# Nanobody design against the VCBS repeat-containing protein from Aequorivita

Target sequence: MKSRFNLAFLFILFNLSLYSQESKESGWVNLEDDMTVTLKFTNTDISKSINGFTFKAVWQEALDLPNEEYAYGGISELHVYKGQTHIQTIKNIVDYIALGYVHLTFFDYNMDGYLDFTVPISCGRSCYDKYYLYNPKTKIFTHQKEWDYLRIKDFNKAKKQVRSVPDGNVADTKHFLYRVEELRLVKLKTIE

Starting nanobody, numbered sequentially along the chain: QVQLVETGGGSVQAGDSLTLSCAASERTSSFYFLGWYRQVPGKEREPVAALLVKPDRTNYADSVEGRFTISRDNAKNTMYLRMSSLKPEDTAVYYCAASRTKVLRPSYYYWGQGTQVTVSS

The predicted pose of the binder on its target:
């Protein structure tokens, strides 16, 4: 089985590339549900795997969160394995939604070729998330506070740029353009 | 001794709208959590919508996002679930739930007796 390189394949790729450029705004891709994978944890569904990682949750019906106004449930400890090796424990992934589950939504949010995940904080009119980015240098997932609540839904891999989206309030059309530098965001401008 | 009574269930066709009501024996302003759950026979009860009071925050399960709305009317001591664009998969017994405390453990909630919603294709 040599290279899949052939004339018909090249012709299809060439035409698809030209057509995609015409149908998309400057290489921007809007995040859709079919581009992500969601792992859902409950008090009885506590072990999930994706892309060579295994996530094993310790569920508690009431987490000890002294600065919170509610006694939320959720994952007190999330044990992360790469293959058979335990690589980290992430504490207190909270069910802020108060629906009795926590879900991790996987996508390559910083466009570095490694899957990252988000965890919902609020899901009313719009969903807002915490972002946990995989750090290929430390080989663990790291919560990136600067990404929290930004609703990053537009991605341009060629430019290494992302955009937040408005929250659906008709009076608030602001969103922000960022350049992605590894796990960090550099704000470039506000788009009104 | 909190009592919750659901009404408004019934049979409808796919695409229809339906509003469920949950009347409480106490003021809805005295609760910290108000919610709707549903159960299909042979399956576990699943959450549909949550309203955390202080400040009012609503959250929805993925399966009903954009179609269902939880609300309350404190003057009537009633919470509601407005369901639009109903699908056959929404067929279930619907339960309202409430908590007097900020402890969000479903085993400690007050529960209604349920109302049947049937959605035909």
């Amino acid at each position: 089985m040599k290279s899949r390189f052939n004339l018909a394949f090249l012709f299809i790729l060439f035409n698809l590339s030209l057509y995609s450029q015409e149908s998309k705004e400057s290489g921007w891709v809007n995040l859709e549900d079919d581009m992500t994978v969601t792992l859902k944890f409950t008090n009885t569904d506590i072990s999930k795997s994706i892309n060579g990682f295994t996530f094993k949750a310790v569920w508690q019906e009431a987490l000890d969160l002294p600065n919170e106004e509610y006694a939320y449930g959720g994952i007190s400890e999330l044990h992360v394995y790469k293959g058979q090796t335990h690589i980290q424990t992430i504490k207190n992934i909270v069910d802020y939604i108060a629906l009795g589950y926590v879900h991790l939504t996987f996508f390559d949010y910083n466009m570095d070729g490694y899957l990252d995940f988000t965890v919902p904080i609020s899901c009313g009119r719009s969903c807002y998330d915490k972002y946990y980015l995989y750090n290929p240098k430390t080989k663990i997932f790291t919560h990136q506070k600067e990404w929290d609540y930004l609703r990053i839904k537009d991605f341009n891999k060629a430019k290494k740029q992302v955009r937040s989206v408005p929250d659906g309030n008709v009076a608030d059309t602001k969103h922000f353009l960022y350049r992605v530098e590894e796990l960090r965001l550099v704000k470039l401008k506000t788009i009104e | 001794q909190v009592q919750l009574v659901e009404t408004g269930g019934g049979s409808v066709q796919a695409g229809d709208s339906l509003t469920l009501s949950c009347a409480a024996s106490e003021r809805t302003s005295s609760f910290y959590f108000l919610g709707w759950y549903r159960q299909v026979p042979g399956k576990e009860r699943e959450p549909v919508a949550a309203l955390l009071v202080k400040p009012d925050r609503t959250n929805y399960a993925d399966s009903v996002e954009g179609r269902f709305t939880i609300s309350r009317d404190n003057a009537k001591n009633t919470m509601y679930l407005r369901m639009s664009s109903l699908k056959p998969e929404d067929t279930a017994v619907y339960y309202c739930a409430a908590s007097r405390t900020k402890v969000l453990r479903p085993s400690y909630y007050y529960w209604g007796q349920g109302t049947q919603v049937t959605v035909s294709s």

All structures and outcomes here are computed by a model, and none is measured in an experiment.

## 1. Position 103

For binding to the target, V to Y at position 103 in CDR3 is predicted to be beneficial. Valine only grazes target A71, whereas tyrosine lies against both A62 and A71. The ring probably covers small nonpolar side chains that valine cannot fully reach. Although binder K102 loses its packing against target Y70, this design becomes the incumbent.

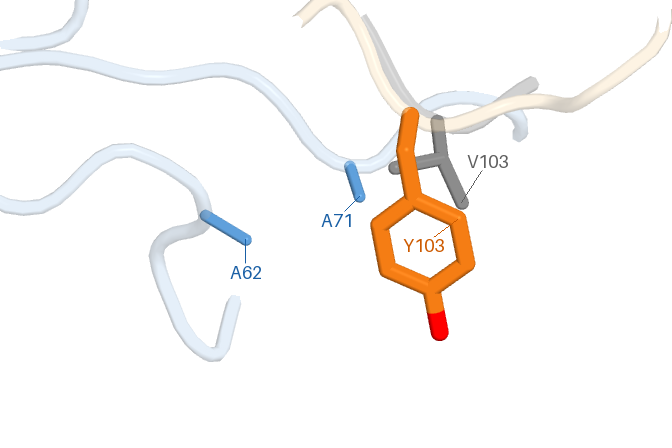
V to Y at position 103 beside target A62 and A71, with the old side chain gray, the new one orange and target residues blue. Throughout, dashed lines are the polar contacts of just the one model drawn; the text follows the consensus of the predictions, so the two can differ.

## 2. Position 28

This round examines T to I at position 28 in CDR1. Predicted binding is diminished by it. Neither residue makes lasting contact with the target, so the contacts do not explain the loss. T28 stays.

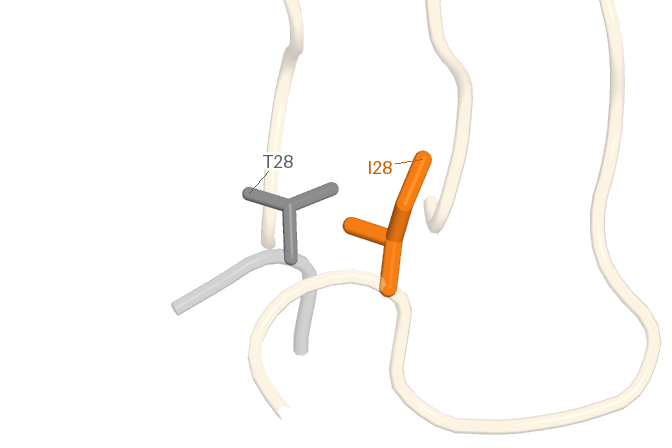
T to I at position 28, with no target residue near enough to draw.

## 3. Positions 32 and 58

From what the model says, Y to I at position 32 in CDR1, together with T to I at position 58 in CDR2, likely diminishes binding. I32 keeps both the backbone hydrogen bond and the packing with target Y70. I58, like threonine, only brushes target C123 and G124. Isoleucine may fit Y70 less well than a flat ring does, but neither substitution is isolated, and both are dropped.

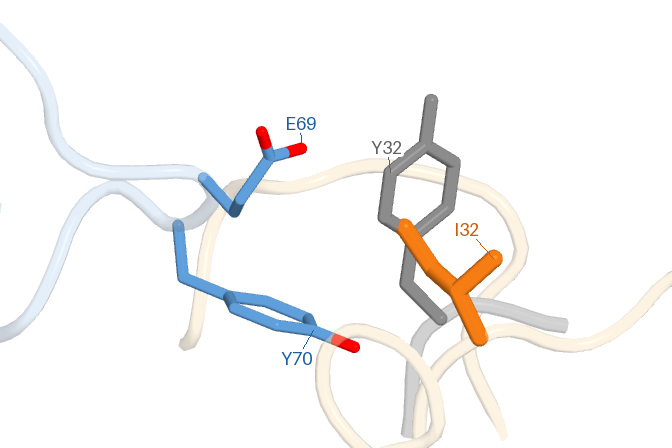
Y to I at position 32, with target E69 and Y70.

## 4. Position 52

Compared with the incumbent, L to V at position 52 in CDR2 produces much looser predicted binding. Leucine nestles among target Y70, Y72 and A98, while with valine the model cannot place the binder reliably. Valine is also hydrophobic, but it is shorter and branches nearer the backbone, which suggests that shape and reach matter here. L52 stays.

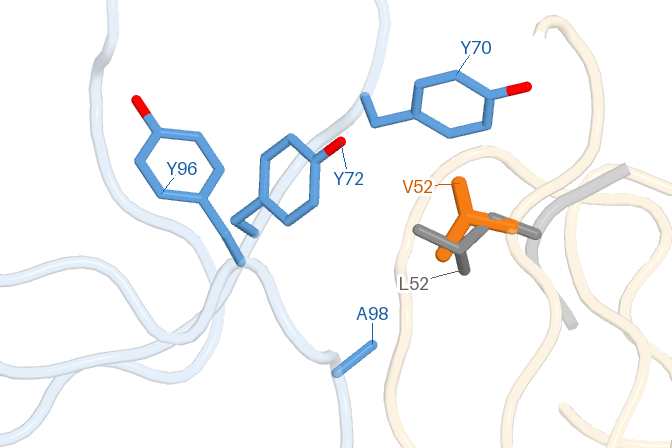
L to V at position 52, with target Y70, Y72, Y96 and A98.

## 5. Position 32

Carrying Y to S at position 32, the binder is expected to bind worse than the incumbent. Its backbone still hydrogen-bonds to target Y70, but serine gives up the packing against that residue. A small hydroxyl side chain appears to be a poor replacement for the ring, and Y32 is kept.

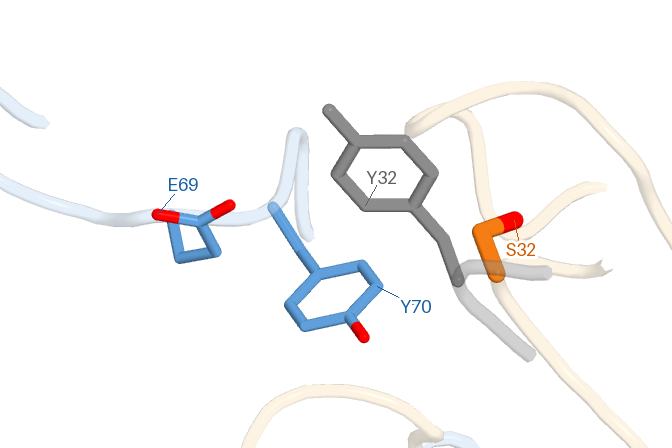
Y to S at position 32, with target E69 and Y70.

## 6. Position 52

For predicted binding, L to E at position 52 is strongly detrimental. The model finds no dependable arrangement of the complex. Burying a carboxylate among target Y70, Y72 and A98 would probably cost it its water without offering an opposite charge. Together with the valine result, this suggests a need for both nonpolar character and the right shape. L52 remains.

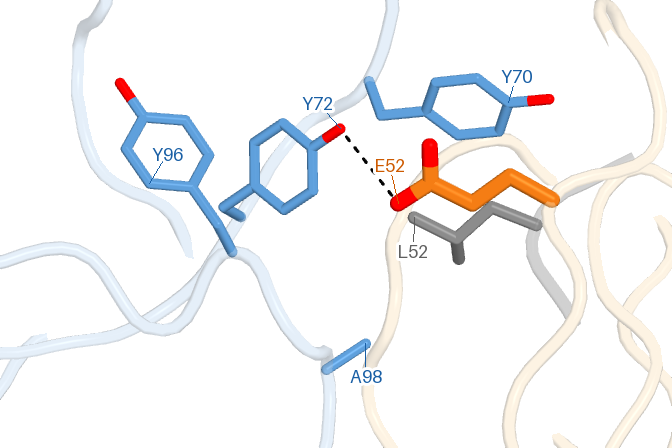
L to E at position 52, with target Y70, Y72, Y96 and A98.

## 7. Positions 32 and 57

Here Y to S at position 32 is paired with R to K at position 57 in CDR2. Computed binding is diminished. S32 again loses the packing against target Y70. K57 trades arginine's hydrogen bond to target Y72 for contact with S122, and binder K102 now rests against target Y70 and A71. Serine alone already lowers the prediction, so lysine's own effect is unclear. Neither is kept.

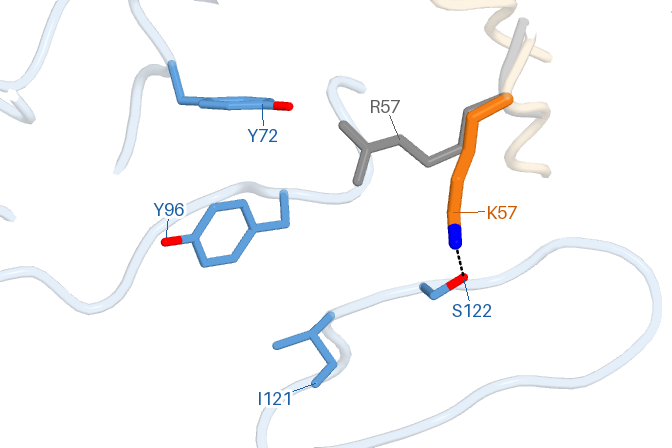
R to K at position 57, with target Y72, Y96, I121 and S122.

## 8. Position 104

According to the model, L to W at position 104 in CDR3 likely diminishes binding sharply. Leucine sits against target Y70 and Y72, and with tryptophan no trustworthy complex emerges. The indole is plausibly too bulky for the space beside those tyrosines. L104 stays.

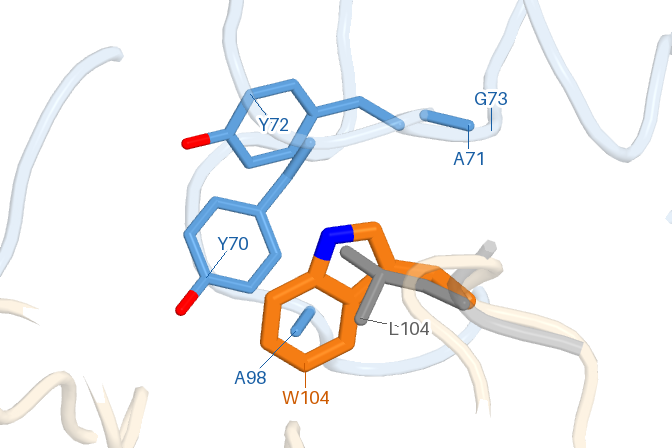
L to W at position 104, with target Y70, A71, Y72, G73 and A98.

## 9. Position 32

Relative to the incumbent, Y to G at position 32 produces far looser modelled binding. The backbone hydrogen bond to target Y70 survives, but the packing goes. New contacts from binder K54 to target E69 and binder K102 to target A71 do not compensate. Glycine may also make CDR1 more flexible, which could explain why it fares worse than serine. Y32 is retained.

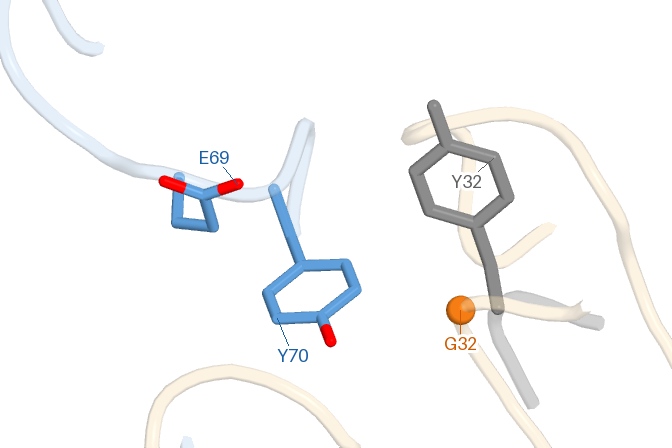
Y to G at position 32, with target E69 and Y70.

## 10. Positions 55 and 58

Carrying P to D at position 55 and T to M at position 58, both in CDR2, the binder is predicted to bind better than the incumbent. D55 lightly touches target Y70 and Y72, where proline had no stable contact. M58, like threonine, only skims target C123 and G124.

The clearer changes are nearby: binder K54 settles against target E69 and Y70, and binder R57 adds a hydrogen bond to the backbone of target Y96. The pair may let CDR2 seat more closely, though neither substitution can be credited alone. Both enter the new incumbent.

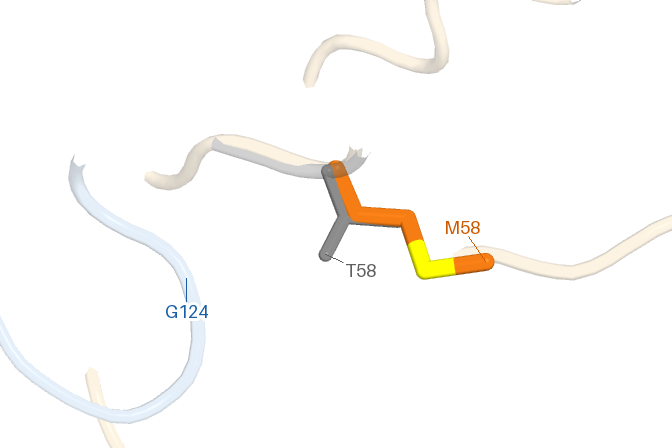
T to M at position 58, with target G124.

## 11. Position 50

For binding to the target, A to F at position 50 in CDR2 is predicted to be highly detrimental. Alanine just reaches target I97, A98 and L99. Phenylalanine presses against A98 and L99, and binder E65 gains contact with target C127. However, binder L52 loses target A98, and binder R57 and N59 lose their hydrogen bonds to the backbones of target Y96 and I97, respectively. The ring seems to wedge CDR2 away from this loop. A50 stays.

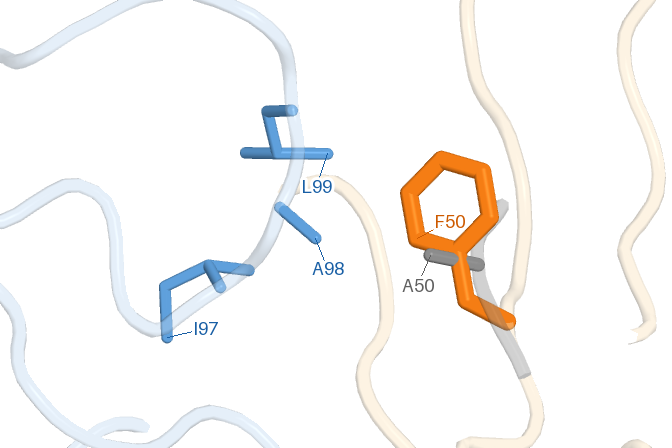
A to F at position 50, with target I97, A98 and L99.

## 12. Position 104

This round tests L to P at position 104. Predicted binding is diminished by it. Proline keeps contact with target Y72 but loses both the packing against Y70 and the backbone-to-backbone hydrogen bond with A71. Its missing amide hydrogen and shorter reach are likely causes. L104 is kept.

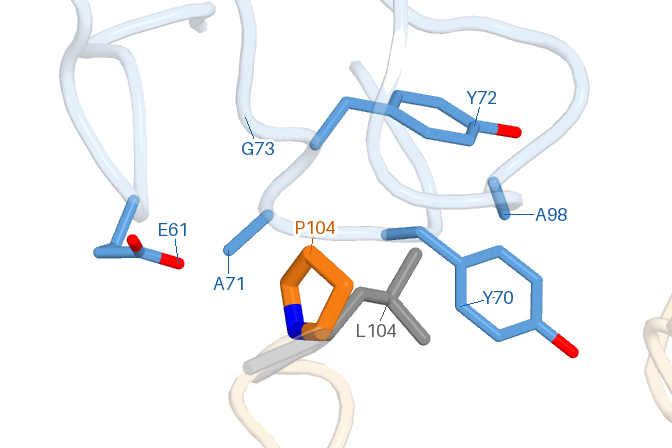
L to P at position 104, with target E61, Y70, A71, Y72, G73 and A98.

## 13. Position 105

From what the model says, R to K at position 105 in CDR3 likely has little effect on binding. Both residues lie against target E61, and lysine forms a salt bridge that arginine lacks in the incumbent. Arginine makes that bridge in the starting design, so either positive side chain seems to suit this glutamate. R105 remains.

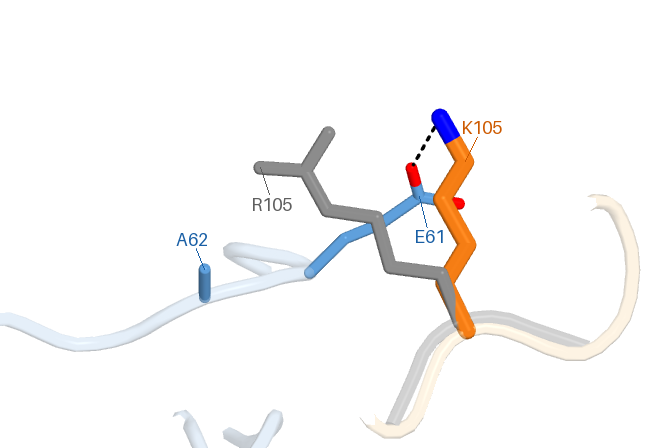
R to K at position 105, with target E61 and A62.

## 14. Position 32

Compared with the incumbent, Y to F at position 32 produces roughly equivalent predicted binding. Phenylalanine preserves the packing and backbone hydrogen bond with target Y70, while binder K102 gains contact with target A71. Given the losses with serine and glycine, the ring appears to matter and its hydroxyl to be dispensable. With no clear gain, Y32 stays.

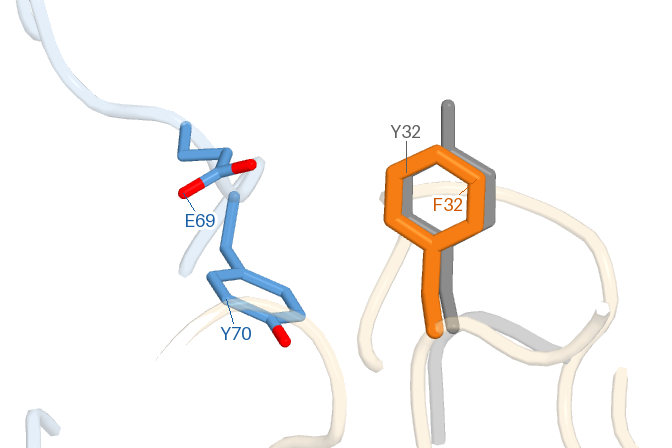
Y to F at position 32, with target E69 and Y70.

## 15. Positions 50 and 52

Carrying A to P at position 50 and L to V at position 52, the binder is expected to bind far worse than the incumbent. A50 borders target I97, A98 and L99, and L52 contacts target Y70 and A98, but the variant's placement is too uncertain to read new contacts. Valine alone caused a similar loss in round 4 and could account for this one, leaving proline's effect unknown. Both are dropped.

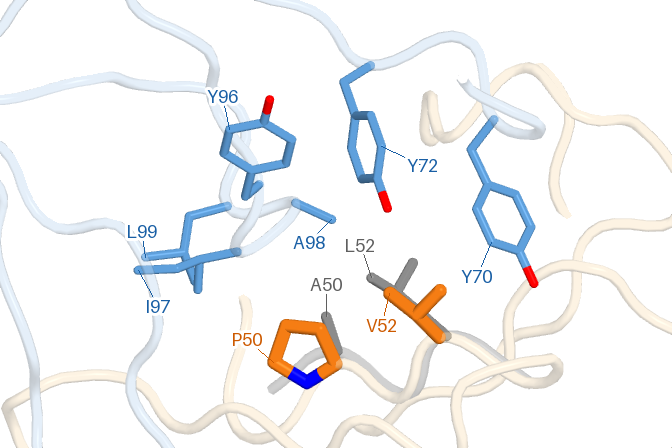
L to V at position 52 and A to P at position 50, with target Y70, Y72, Y96, I97, A98 and L99.

## 16. Positions 57 and 103

For predicted binding, R to V at position 57 combined with Y to A at position 103 is detrimental. V57 cannot make arginine's hydrogen bonds to target Y72 and the Y96 backbone, and has no lasting target contact. A103 gives up target A62 and only grazes A71. Binder L52 also loses target A98, while binder K102 gains target E69. Round 1 suggests that losing the ring contributes, but the shares cannot be separated. The incumbent stands.

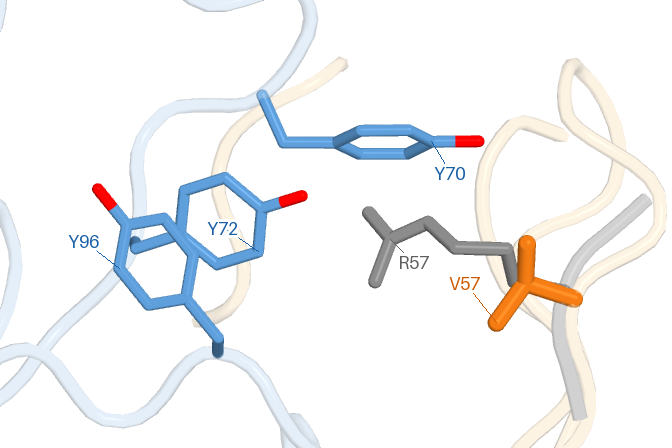
R to V at position 57, with target Y70, Y72 and Y96.

## 17. Position 104

Here L to I at position 104 is examined. Computed binding is essentially unaffected. Isoleucine keeps the packing against target Y70 and Y72 and the backbone hydrogen bond with A71, and also reaches A98. Unlike tryptophan or proline, it offers both leucine's size and an amide hydrogen, which probably explains the tolerance. L104 is retained.

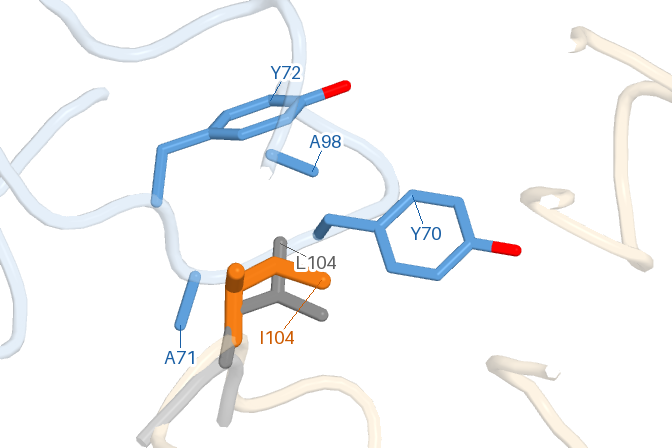
L to I at position 104, with target Y70, A71, Y72 and A98.

## The final design and what the target wants

The best design carries V to Y at position 103, P to D at position 55 and T to M at position 58. Its interface is modelled with confidence, and its predicted binding is far better than the starting nanobody's.

Final sequence: QVQLVETGGGSVQAGDSLTLSCAASERTSSFYFLGWYRQVPGKEREPVAALLVKDDRMNYADSVEGRFTISRDNAKNTMYLRMSSLKPEDTAVYYCAASRTKYLRPSYYYWGQGTQVTVSS

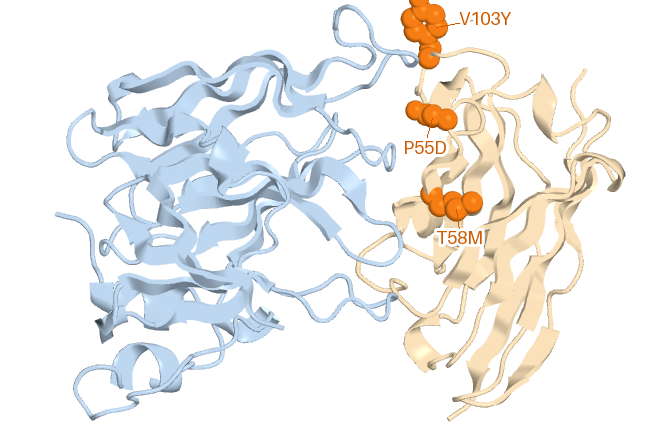
The whole final complex, with the target pale blue, the binder pale orange and side chains that differ from the start as orange spheres.

The predictions favor a binder fitted closely around the target loop bearing Y70, A71 and Y72. On the binder, they favor an aromatic ring at 32, leucine at 52, leucine or isoleucine at 104, and tyrosine at 103 to cover target A62 and A71. Arginine and lysine serve equally at 105, opposite target E61.

In CDR2, they favor small alanine at 50 and D55 with M58 as a pair. R57 appears useful for its hydrogen bonds to target Y72 and Y96, though it is never changed alone. Binder P47, N59 and Y60 extend the interface to target I97, L99, Y101, C123 and G124, and remain untested.

The predictions argue most strongly against glycine at 32, phenylalanine at 50, valine or glutamate at 52, and tryptophan at 104. Serine at 32, proline at 104 and isoleucine at 28 are also disfavored.